# Shaping an antibody interface against a transposase

Our target is a transposase from Acinetobacter: MSKRHILKEVNAKSMCGMEIVVEQIFENTLEKNLTSAEIEQNWLPLSKIVISDKVINLDQDNTFAHPRTGKVFKVLNS

We start from this antibody Fv, its heavy (H:) and light (L:) chains each numbered sequentially: VH: QVKLVESGGGVVQPGRSLRLSCEASGFTISDHNMHWVRQAPGKGLEWVAVIIWNGGRTYYADSVKGRFTISRDNSKNTVFMQMDSLRAEDTAVYYCHRFQRGIGGAFDYWGQGTLVTVSS VL: DIQMTQSPSTLSASVGDRVTITCRASQFIDIKLAWYQQKPGKAPKLLIYKASRLYSGVPSRFSGSGSETHFTLTISSLQPDDVATYYCQEAYFSTRTFGQGTKVEIK

A model of the two together, with the target as the first chain:
């Protein structure tokens, strides 16, 4: 099986309510008989985001510290 | 090739409603945040609204909050904006946009837009 | 709410001049800044993304720099084709705020 990765824009929220946009890595395993709709439904979020071309791991609570500011954010909708 | 075609603009009286559509081709909107941006005649660009790729969250500029509703139908590859309680200051050309991966959230494609004129 | 302030509002220069436009954010936005060019009667087009990256097809006389809250767009040698209004835009927050624009004219 081959795996594909894409970046999707996600929102992240700090404790003080600041909402920012970051890119999260999504993974899909392509199978030959999938339609375009089935492929789209199979995108699953990894616990990894990208900021300034660097991969940052999310904690088990779906949180990260911003590498430039140290502020803690929680990724929303994933 | 990427295209975004805005439609549904027109001339309406204050207090009335319009529904804008944005049909995408050359990509599927299902994994993109989609935005509306407007420009009043002779004025600058103003961001209006966004709907997140899975449809779970929407955000609005304060100037339109409570009056405009952004929505999406991924099966039609189309974004909508319902504009209620229209005011003269809503007169503008309206553009829709996508988030493009790898360009840091910039808007890489601009269509022709659709003109909304709110006047008595 | 974030404010994006461009300066100057209008800039008049001669062909061949080096032109610099600034954009200031009222809050930290990392390098999440884009620059757009808009000619009269046309939709804007993307010039610079991530503060300093040149978009495909944009002439190399355009460049961008800056980070955090202070950004510049530079045209190394102004051409007649560069007469336009230029906008910055932050892409850091869930809302995307534009600067008010800078109109560039030829003397």
């Amino acid at each position: 099986m081959s795996k594909r990765h894409i970046l999707k824009e996600v929102n992240a929220k700090s404790m003080c309510g600041m909402e920012i946009v970051v890119e999260q890595i999504f993974e899909n395993t392509l199978e030959k008989n999938l339609t375009s709709a089935e492929i789209e439904q199979n995108w699953l979020p990894l616990s990894k985001i990208v900021i300034s071309d660097k991969v940052i791991n999310l904690d088990q609570d779906n949180t990260f510290a911003h590498p430039r500011t140290g502020k803690v954010f929680k990724v929303l909708n994933s | 090739q990427v295209k975004l075609v805005e439609s549904g603009g027109g001339v309406v009286q204050p207090g009335r409603s319009l529904r804008l559509s944005c049909e995408a081709s050359g990509f599927t909107i299902s994994d993109h945040n989609m935005h509306w941006v407007r420009q009043a005649p002779g004025k600058g660009l103003e961001w209006v609204a966004v709907i997140i790729w899975n449809g779970g969250r929407t955000y609005y500029a304060d100037s339109v909050k409570g009056r405009f509703t952004i929505s999406r139908d991924n099966s039609k590859n189309t974004v909508f904006m319902q504009m209620d309680s229209l005011r003269a200051e809503d007169t503008a050309v309206y553009y829709c946009h996508r988030f493009q991966r790898g360009i840091g959230g910039a808007f890489d494609y601009w269509g022709q837009g659709t003109l909304v004129t709110v006047s008595s | 709410d974030i404010q994006m302030t461009q300066s100057p509002s209008t800039l008049s220069a001669s062909v061949g001049d080096r032109v610099t436009i600034t954009c200031r954010a009222s809050q930290f936005i990392d390098i999440k800044l884009a620059w757009y060019q808009q000619k009269p009667g046309k939709a804007p087009k993307l010039l610079i993304y991530k503060a300093s990256r040149l978009y495909s097809g944009v002439p190399s006389r355009f460049s961008g720099s800056g980070s955090e809250t202070h950004f510049t767009l530079t045209i190394s040698s102004l051409q007649p084709d560069d007469v336009a209004t230029y906008y910055c835009q932050e892409a850091y927050f869930s809302t995307r705020t534009f600067g008010q624009g800078t109109k560039v004219e030829i003397k």

Every structure and binding outcome here is computed, not measured.

## Step 1

We begin with H:T28->A and H:R57->Y. The threonine grazes target E40, and the arginine rests against target L76. This variant is predicted to bind less tightly than the starting design, so we leave it. With no reliable pose, the cause stays open.

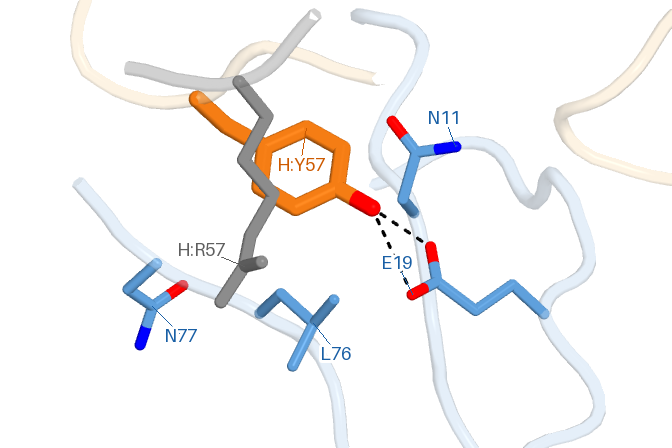
H:R57->Y near target N11, E19 and L76, with the old side chain gray, the new one orange and target residues blue. In every panel, a dashed line is a polar contact in that particular model; the text goes by what most predictions agree on, which may be fewer bonds.

## Step 2

Next come L:Y92->G and L:R96->W. The tyrosine lies against target I20 and shares a backbone hydrogen bond with V21; the arginine forms a salt bridge with target E9. The pair is expected to be very detrimental to binding. No dependable pose emerges, but removing both a ring and a charge pair could explain it.

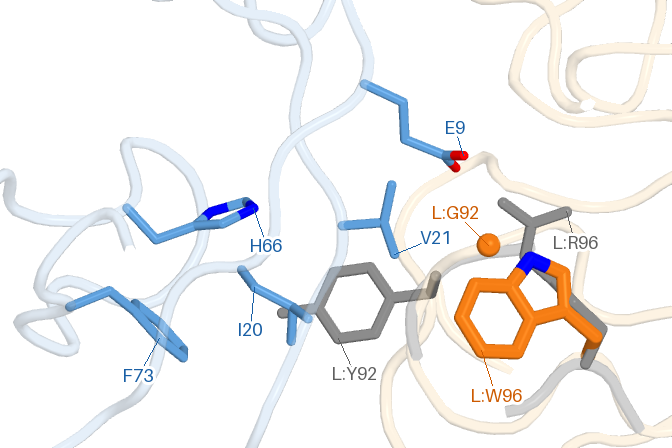
L:Y92->G and L:R96->W, overlaid on the earlier pose, near target E9, I20 and V21.

## Step 3

Now take H:R57->T and L:D30->Y. The arginine touches target L76, while the aspartate hydrogen-bonds to target S52 and pairs with R68. The affinity prediction is a steep decline. The pose is uncertain, and we cannot apportion blame.

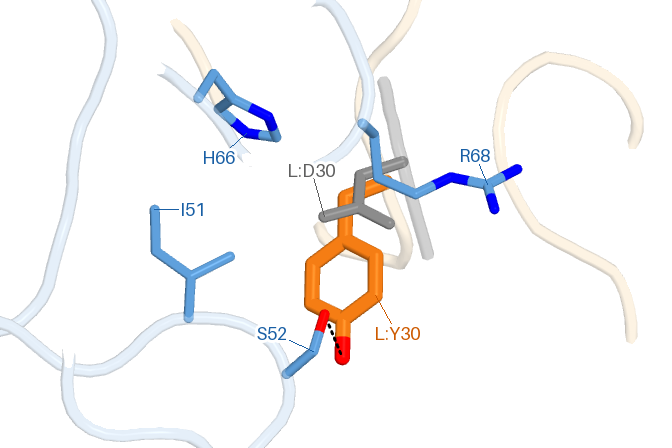
L:D30->Y near target S52, H66 and R68.

## Step 4

Still on the starting design, we try H:N54->Q and H:R101->G. The asparagine has no lasting contact; the arginine leans on target I6 and L7. This variant is predicted to bind more tightly and becomes the best design so far.

Glutamine, one carbon longer, reaches target N77 and S78 and hydrogen-bonds to the N77 backbone. The glycine only brushes target L7 and E23. Added reach may help, as may removing a charge from beside hydrophobic residues.

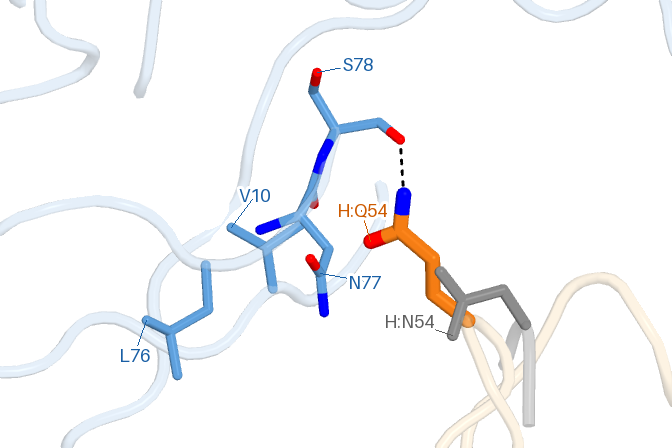
H:N54->Q near target N77 and S78.

## Step 5

Consider L:K50->R and L:S94->Y. The lysine pairs with target D53, and the serine hydrogen-bonds to target N11. Relative to the best design so far, these are expected to harm binding greatly. Arginine bridges both target E23 and D53, but tyrosine merely skims N11 and V21. Perhaps the ring is too bulky for the serine's site.

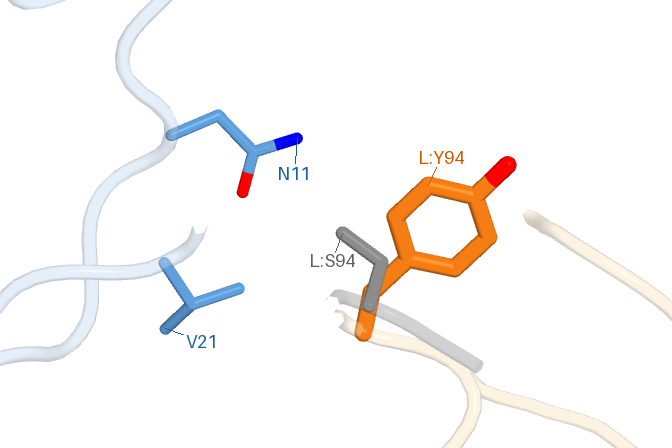
L:S94->Y near target N11 and V21.

## Step 6

What about L:K32->S and L:Y92->W? Both original residues hydrogen-bond to the backbone of target V21, and the tyrosine also contacts I20. Predicted affinity falls sharply. Tryptophan keeps the tyrosine's contacts and adds target H66, whereas serine holds nothing steadily. The lost lysine bond may matter, or the larger ring may disturb L:F28 and L:F93, which both lose packing.

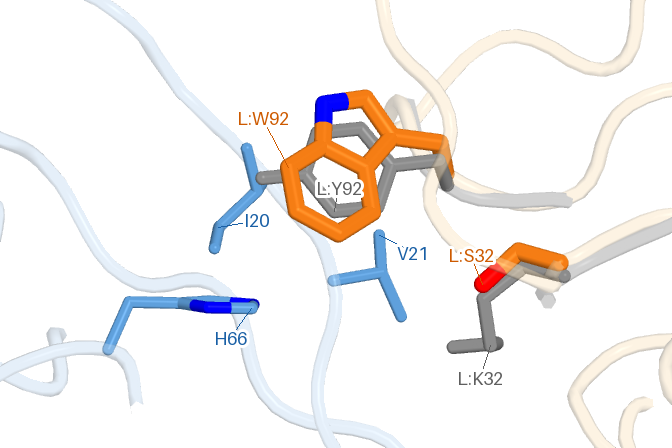
L:Y92->W and L:K32->S near target I20, V21 and H66.

## Step 7

Here H:Q54->S accompanies L:D30->Y. The glutamine contacts target N77 and S78; the aspartate engages target S52, H66 and R68. This variant is predicted to bind about as well as the best design so far, which we retain.

Serine keeps only target S78, while tyrosine spreads across I51, S52, H66 and R68, perhaps replacing polar bonds with packing. That suggests the tyrosine alone does not explain step 3.

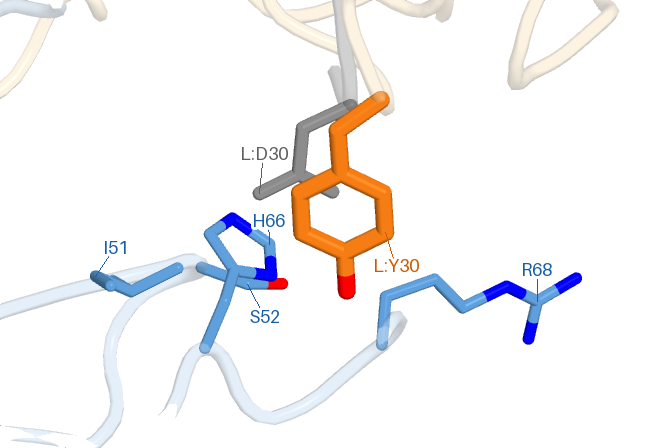
L:D30->Y near target I51, S52, H66 and R68.

## Step 8

We turn to H:G101->M and L:R53->S. The glycine grazes target L7 and E23, and the arginine pairs with target D53. The combination is expected to hurt binding. Methionine settles against target L7, but serine makes no lasting contact, so the lost salt bridge plausibly outweighs the new packing.

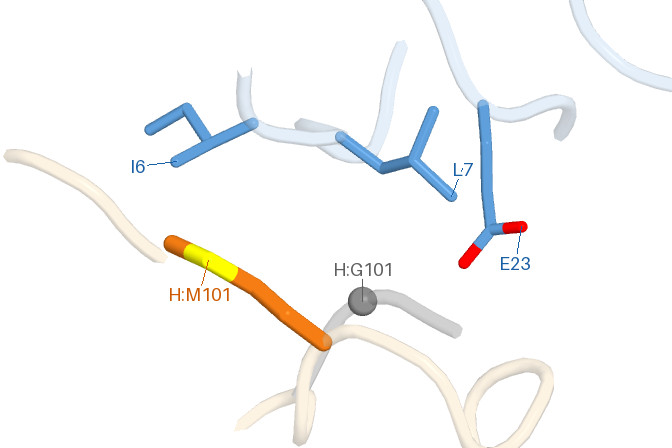
H:G101->M near target I6, L7 and E23.

## Step 9

Next are H:W53->E and L:Y92->V. The tryptophan lies against target K8 and F26 and hydrogen-bonds to the E9 backbone; the tyrosine meets target I20 and V21. The affinity prediction is a large drop. We have no trustworthy pose, though losing both aromatic surfaces is a reasonable suspect.

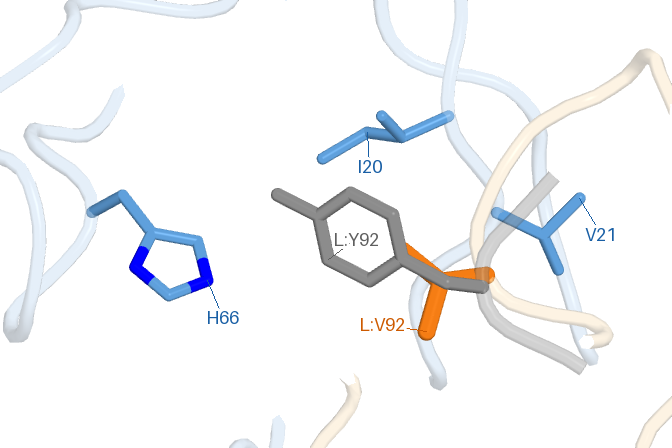
L:Y92->V near target I20, V21 and H66.

## Step 10

In the third heavy-chain loop, we try H:G102->L and H:G104->E. The first glycine's backbone hydrogen-bonds to target E23, which the second just brushes. This variant is predicted to bind more tightly, and we carry both forward.

Leucine only grazes target L7, and glutamate finds no steady partner, so their own contacts don't explain the gain. Neighboring H:I103 now rests on target L7, suggesting the loop has rearranged.

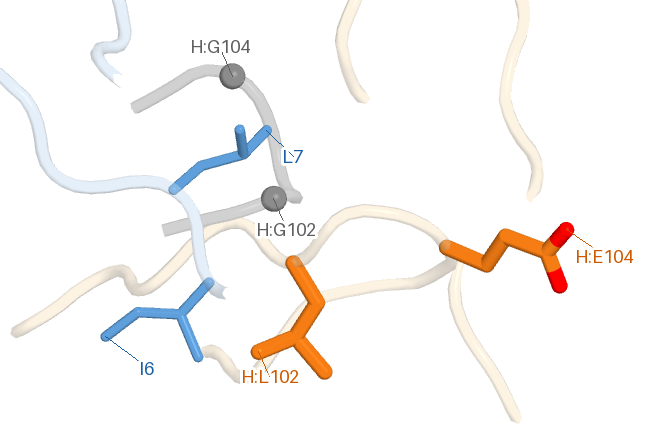
H:G102->L and H:G104->E near target I6 and L7, with the old binder overlaid on the new pose.

## Step 11

Now we have H:R57->K and L:D30->G. At this point the arginine touches target L76, and the aspartate hydrogen-bonds to target S52. The pair is expected to damage binding badly. Lysine pairs with target E19 but approaches the positive K13, while glycine loses contact. Repulsion and the missing hydrogen bond may both contribute.

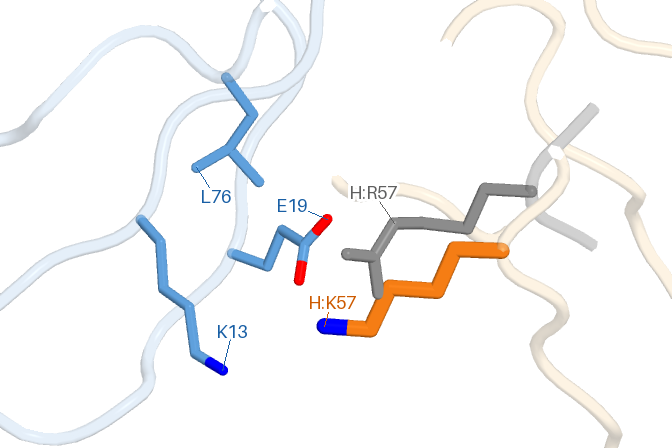
H:R57->K near target K13, E19 and L76.

## Step 12

Take H:I52->N and H:F107->E. The isoleucine scarcely reaches target N11, and the phenylalanine has no stable target contact. Predicted affinity improves, giving us a new best design so far.

Asparagine hydrogen-bonds to the backbone of target S78, and H:D31 gains a salt bridge with target K8. An amide plausibly suits this polar spot, although the glutamate, also without steady contact, could act indirectly.

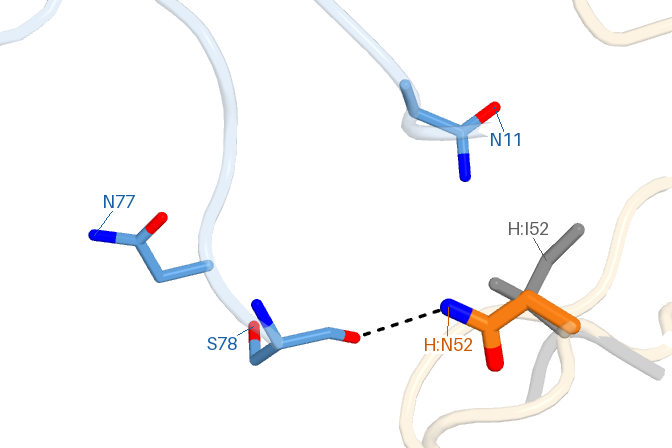
H:I52->N near target N11, N77 and S78.

## Step 13

We move to L:D30->T and L:R96->N. The aspartate contacts target S52 and H66 and pairs with R68; the arginine pairs with target E9. This variant is predicted to bind less tightly. Threonine only skims target I51, S52 and H66, and asparagine has no lasting partner. Losing the salt bridges is the likely cost.

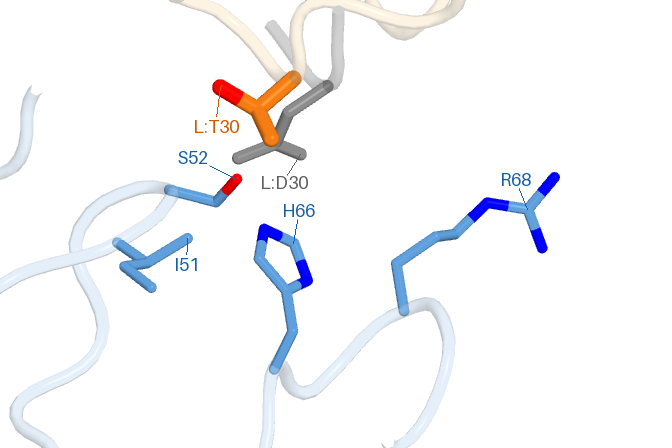
L:D30->T near target S52, H66 and R68.

## Step 14

How about H:R57->F and H:Y59->R? The arginine now touches target N11, L76 and S78 and pairs with E19. The tyrosine lies against target N11 and E19, hydrogen-bonding to the latter. Together, the substitutions are expected to weaken binding. H:R59 takes over the salt bridge, but H:F57 covers only target N11 and E19. Releasing the target's tail may be part of the reason.

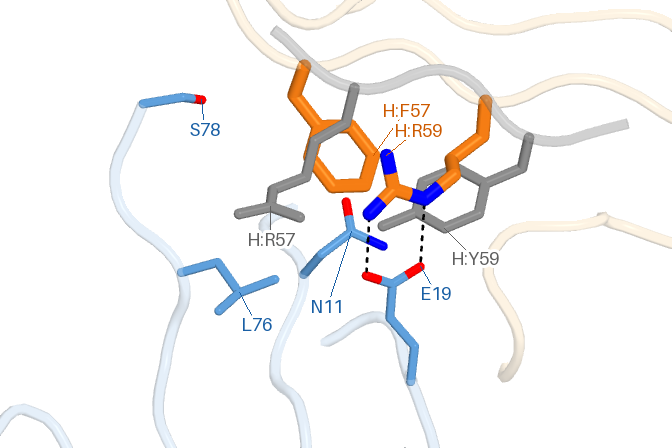
H:R57->F and H:Y59->R near target N11, E19, L76 and S78.

## Step 15

Here we try H:N52->H and L:F28->Y. The asparagine bonds to the backbone of target S78, and the phenylalanine sits against target H66, R68 and T69. The affinity prediction is a decline. Histidine bonds to target N11 instead, tyrosine loses T69, and salt bridges to target K8 and E19 disappear. Both larger side chains may fit less comfortably.

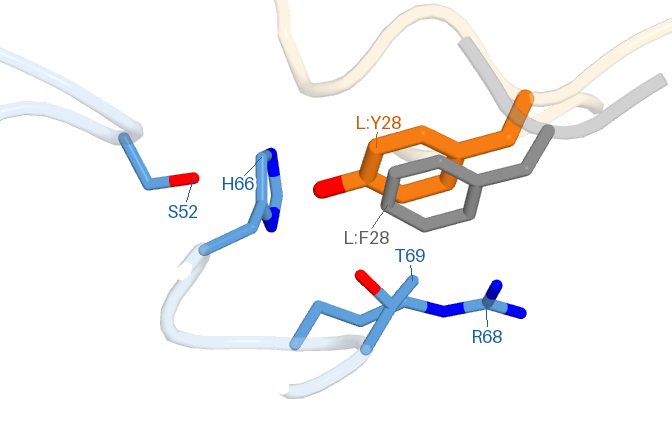
L:F28->Y near target H66, R68 and T69.

## Step 16

Consider H:N33->K and H:R57->S. The asparagine hydrogen-bonds to target E9, while the arginine spans target N11, E19, L76 and S78. This variant is predicted to bind more weakly. Lysine gains a salt bridge with target E9, but serine keeps none of the arginine's contacts, which is probably the larger effect.

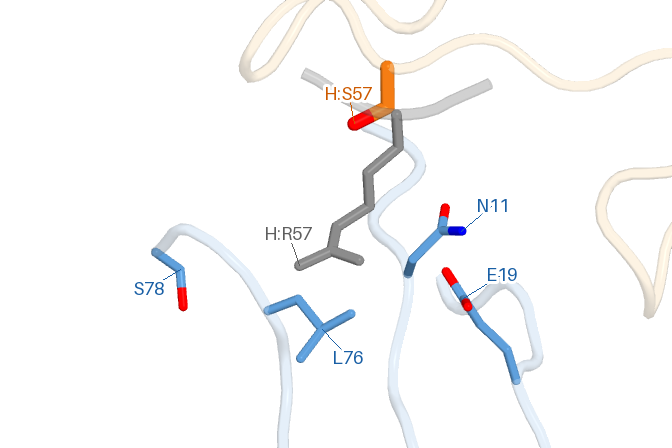
H:R57->S near target N11, E19, L76 and S78.

## Step 17

Now come H:Y59->F and L:Y92->D. The heavy-chain tyrosine touches target N11 and hydrogen-bonds to E19; the light-chain one engages target I20 and V21. The pair is expected to be highly detrimental to binding. Neither replacement holds a steady contact, and the pose shifts, suggesting that the lost hydroxyl, the lost ring or both help position the antibody.

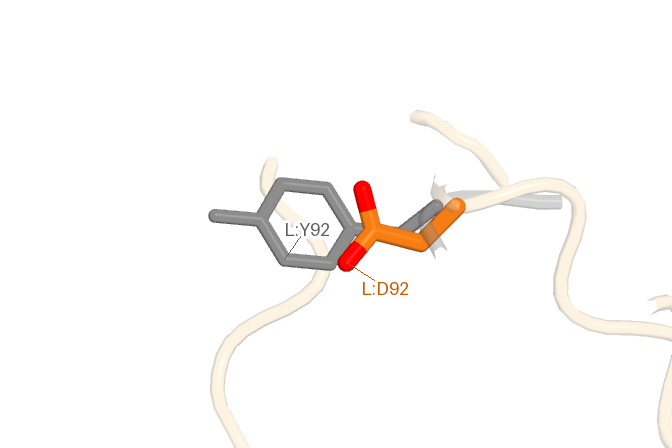
L:Y92->D, with the old binder overlaid on the new pose and no target residue close enough to draw.

## What this target wants

The overall best comes from step 12 and is predicted to bind far better than the start. It carries H:I52->N, H:N54->Q, H:R101->G, H:G102->L, H:G104->E and H:F107->E.

Here is its sequence: VH: QVKLVESGGGVVQPGRSLRLSCEASGFTISDHNMHWVRQAPGKGLEWVAVINWQGGRTYYADSVKGRFTISRDNSKNTVFMQMDSLRAEDTAVYYCHRFQGLIEGAEDYWGQGTLVTVSS VL: DIQMTQSPSTLSASVGDRVTITCRASQFIDIKLAWYQQKPGKAPKLLIYKASRLYSGVPSRFSGSGSETHFTLTISSLQPDDVATYYCQEAYFSTRTFGQGTKVEIK

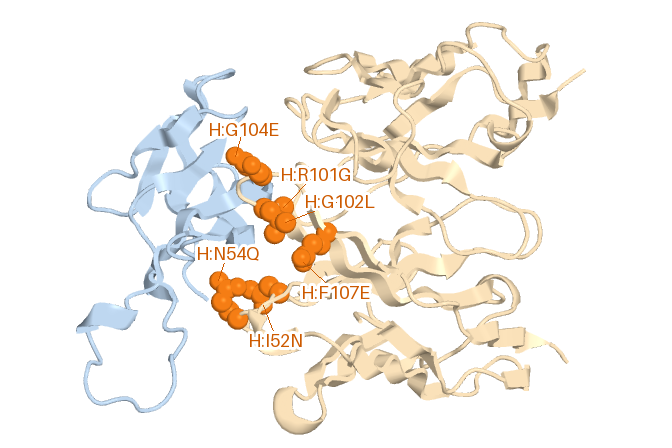
The final complex, with the target pale blue, the binder pale orange and the changed side chains as orange spheres.

Because substitutions come in pairs, our lessons about single positions are inferences. The predictions favor aromatic packing on the target's strands: H:W53 on K8 and F26, H:Y59 on N11 and E19, and L:Y92 and L:F93 around I20. Beside these, L:F28 covers the target's H66 to T69 region.

They also favor matched charges, with H:R57 facing target E19, L:R96 facing E9 and L:R53 facing D53. Near target R68, L:D30 fits, though tyrosine can be tolerated. Elsewhere they prefer amides at H:52 and H:54 beside the target's tail, hydrophobic H:I103 against target I6 and L7, and hydrogen bonds from L:K32 and the small L:S94.

Finally, the predictions argue against shortening the salt-bridging arginines, crowding L:94, or replacing H:R57 or L:Y92, where every variant tried fares worse, even with a chemically similar side chain.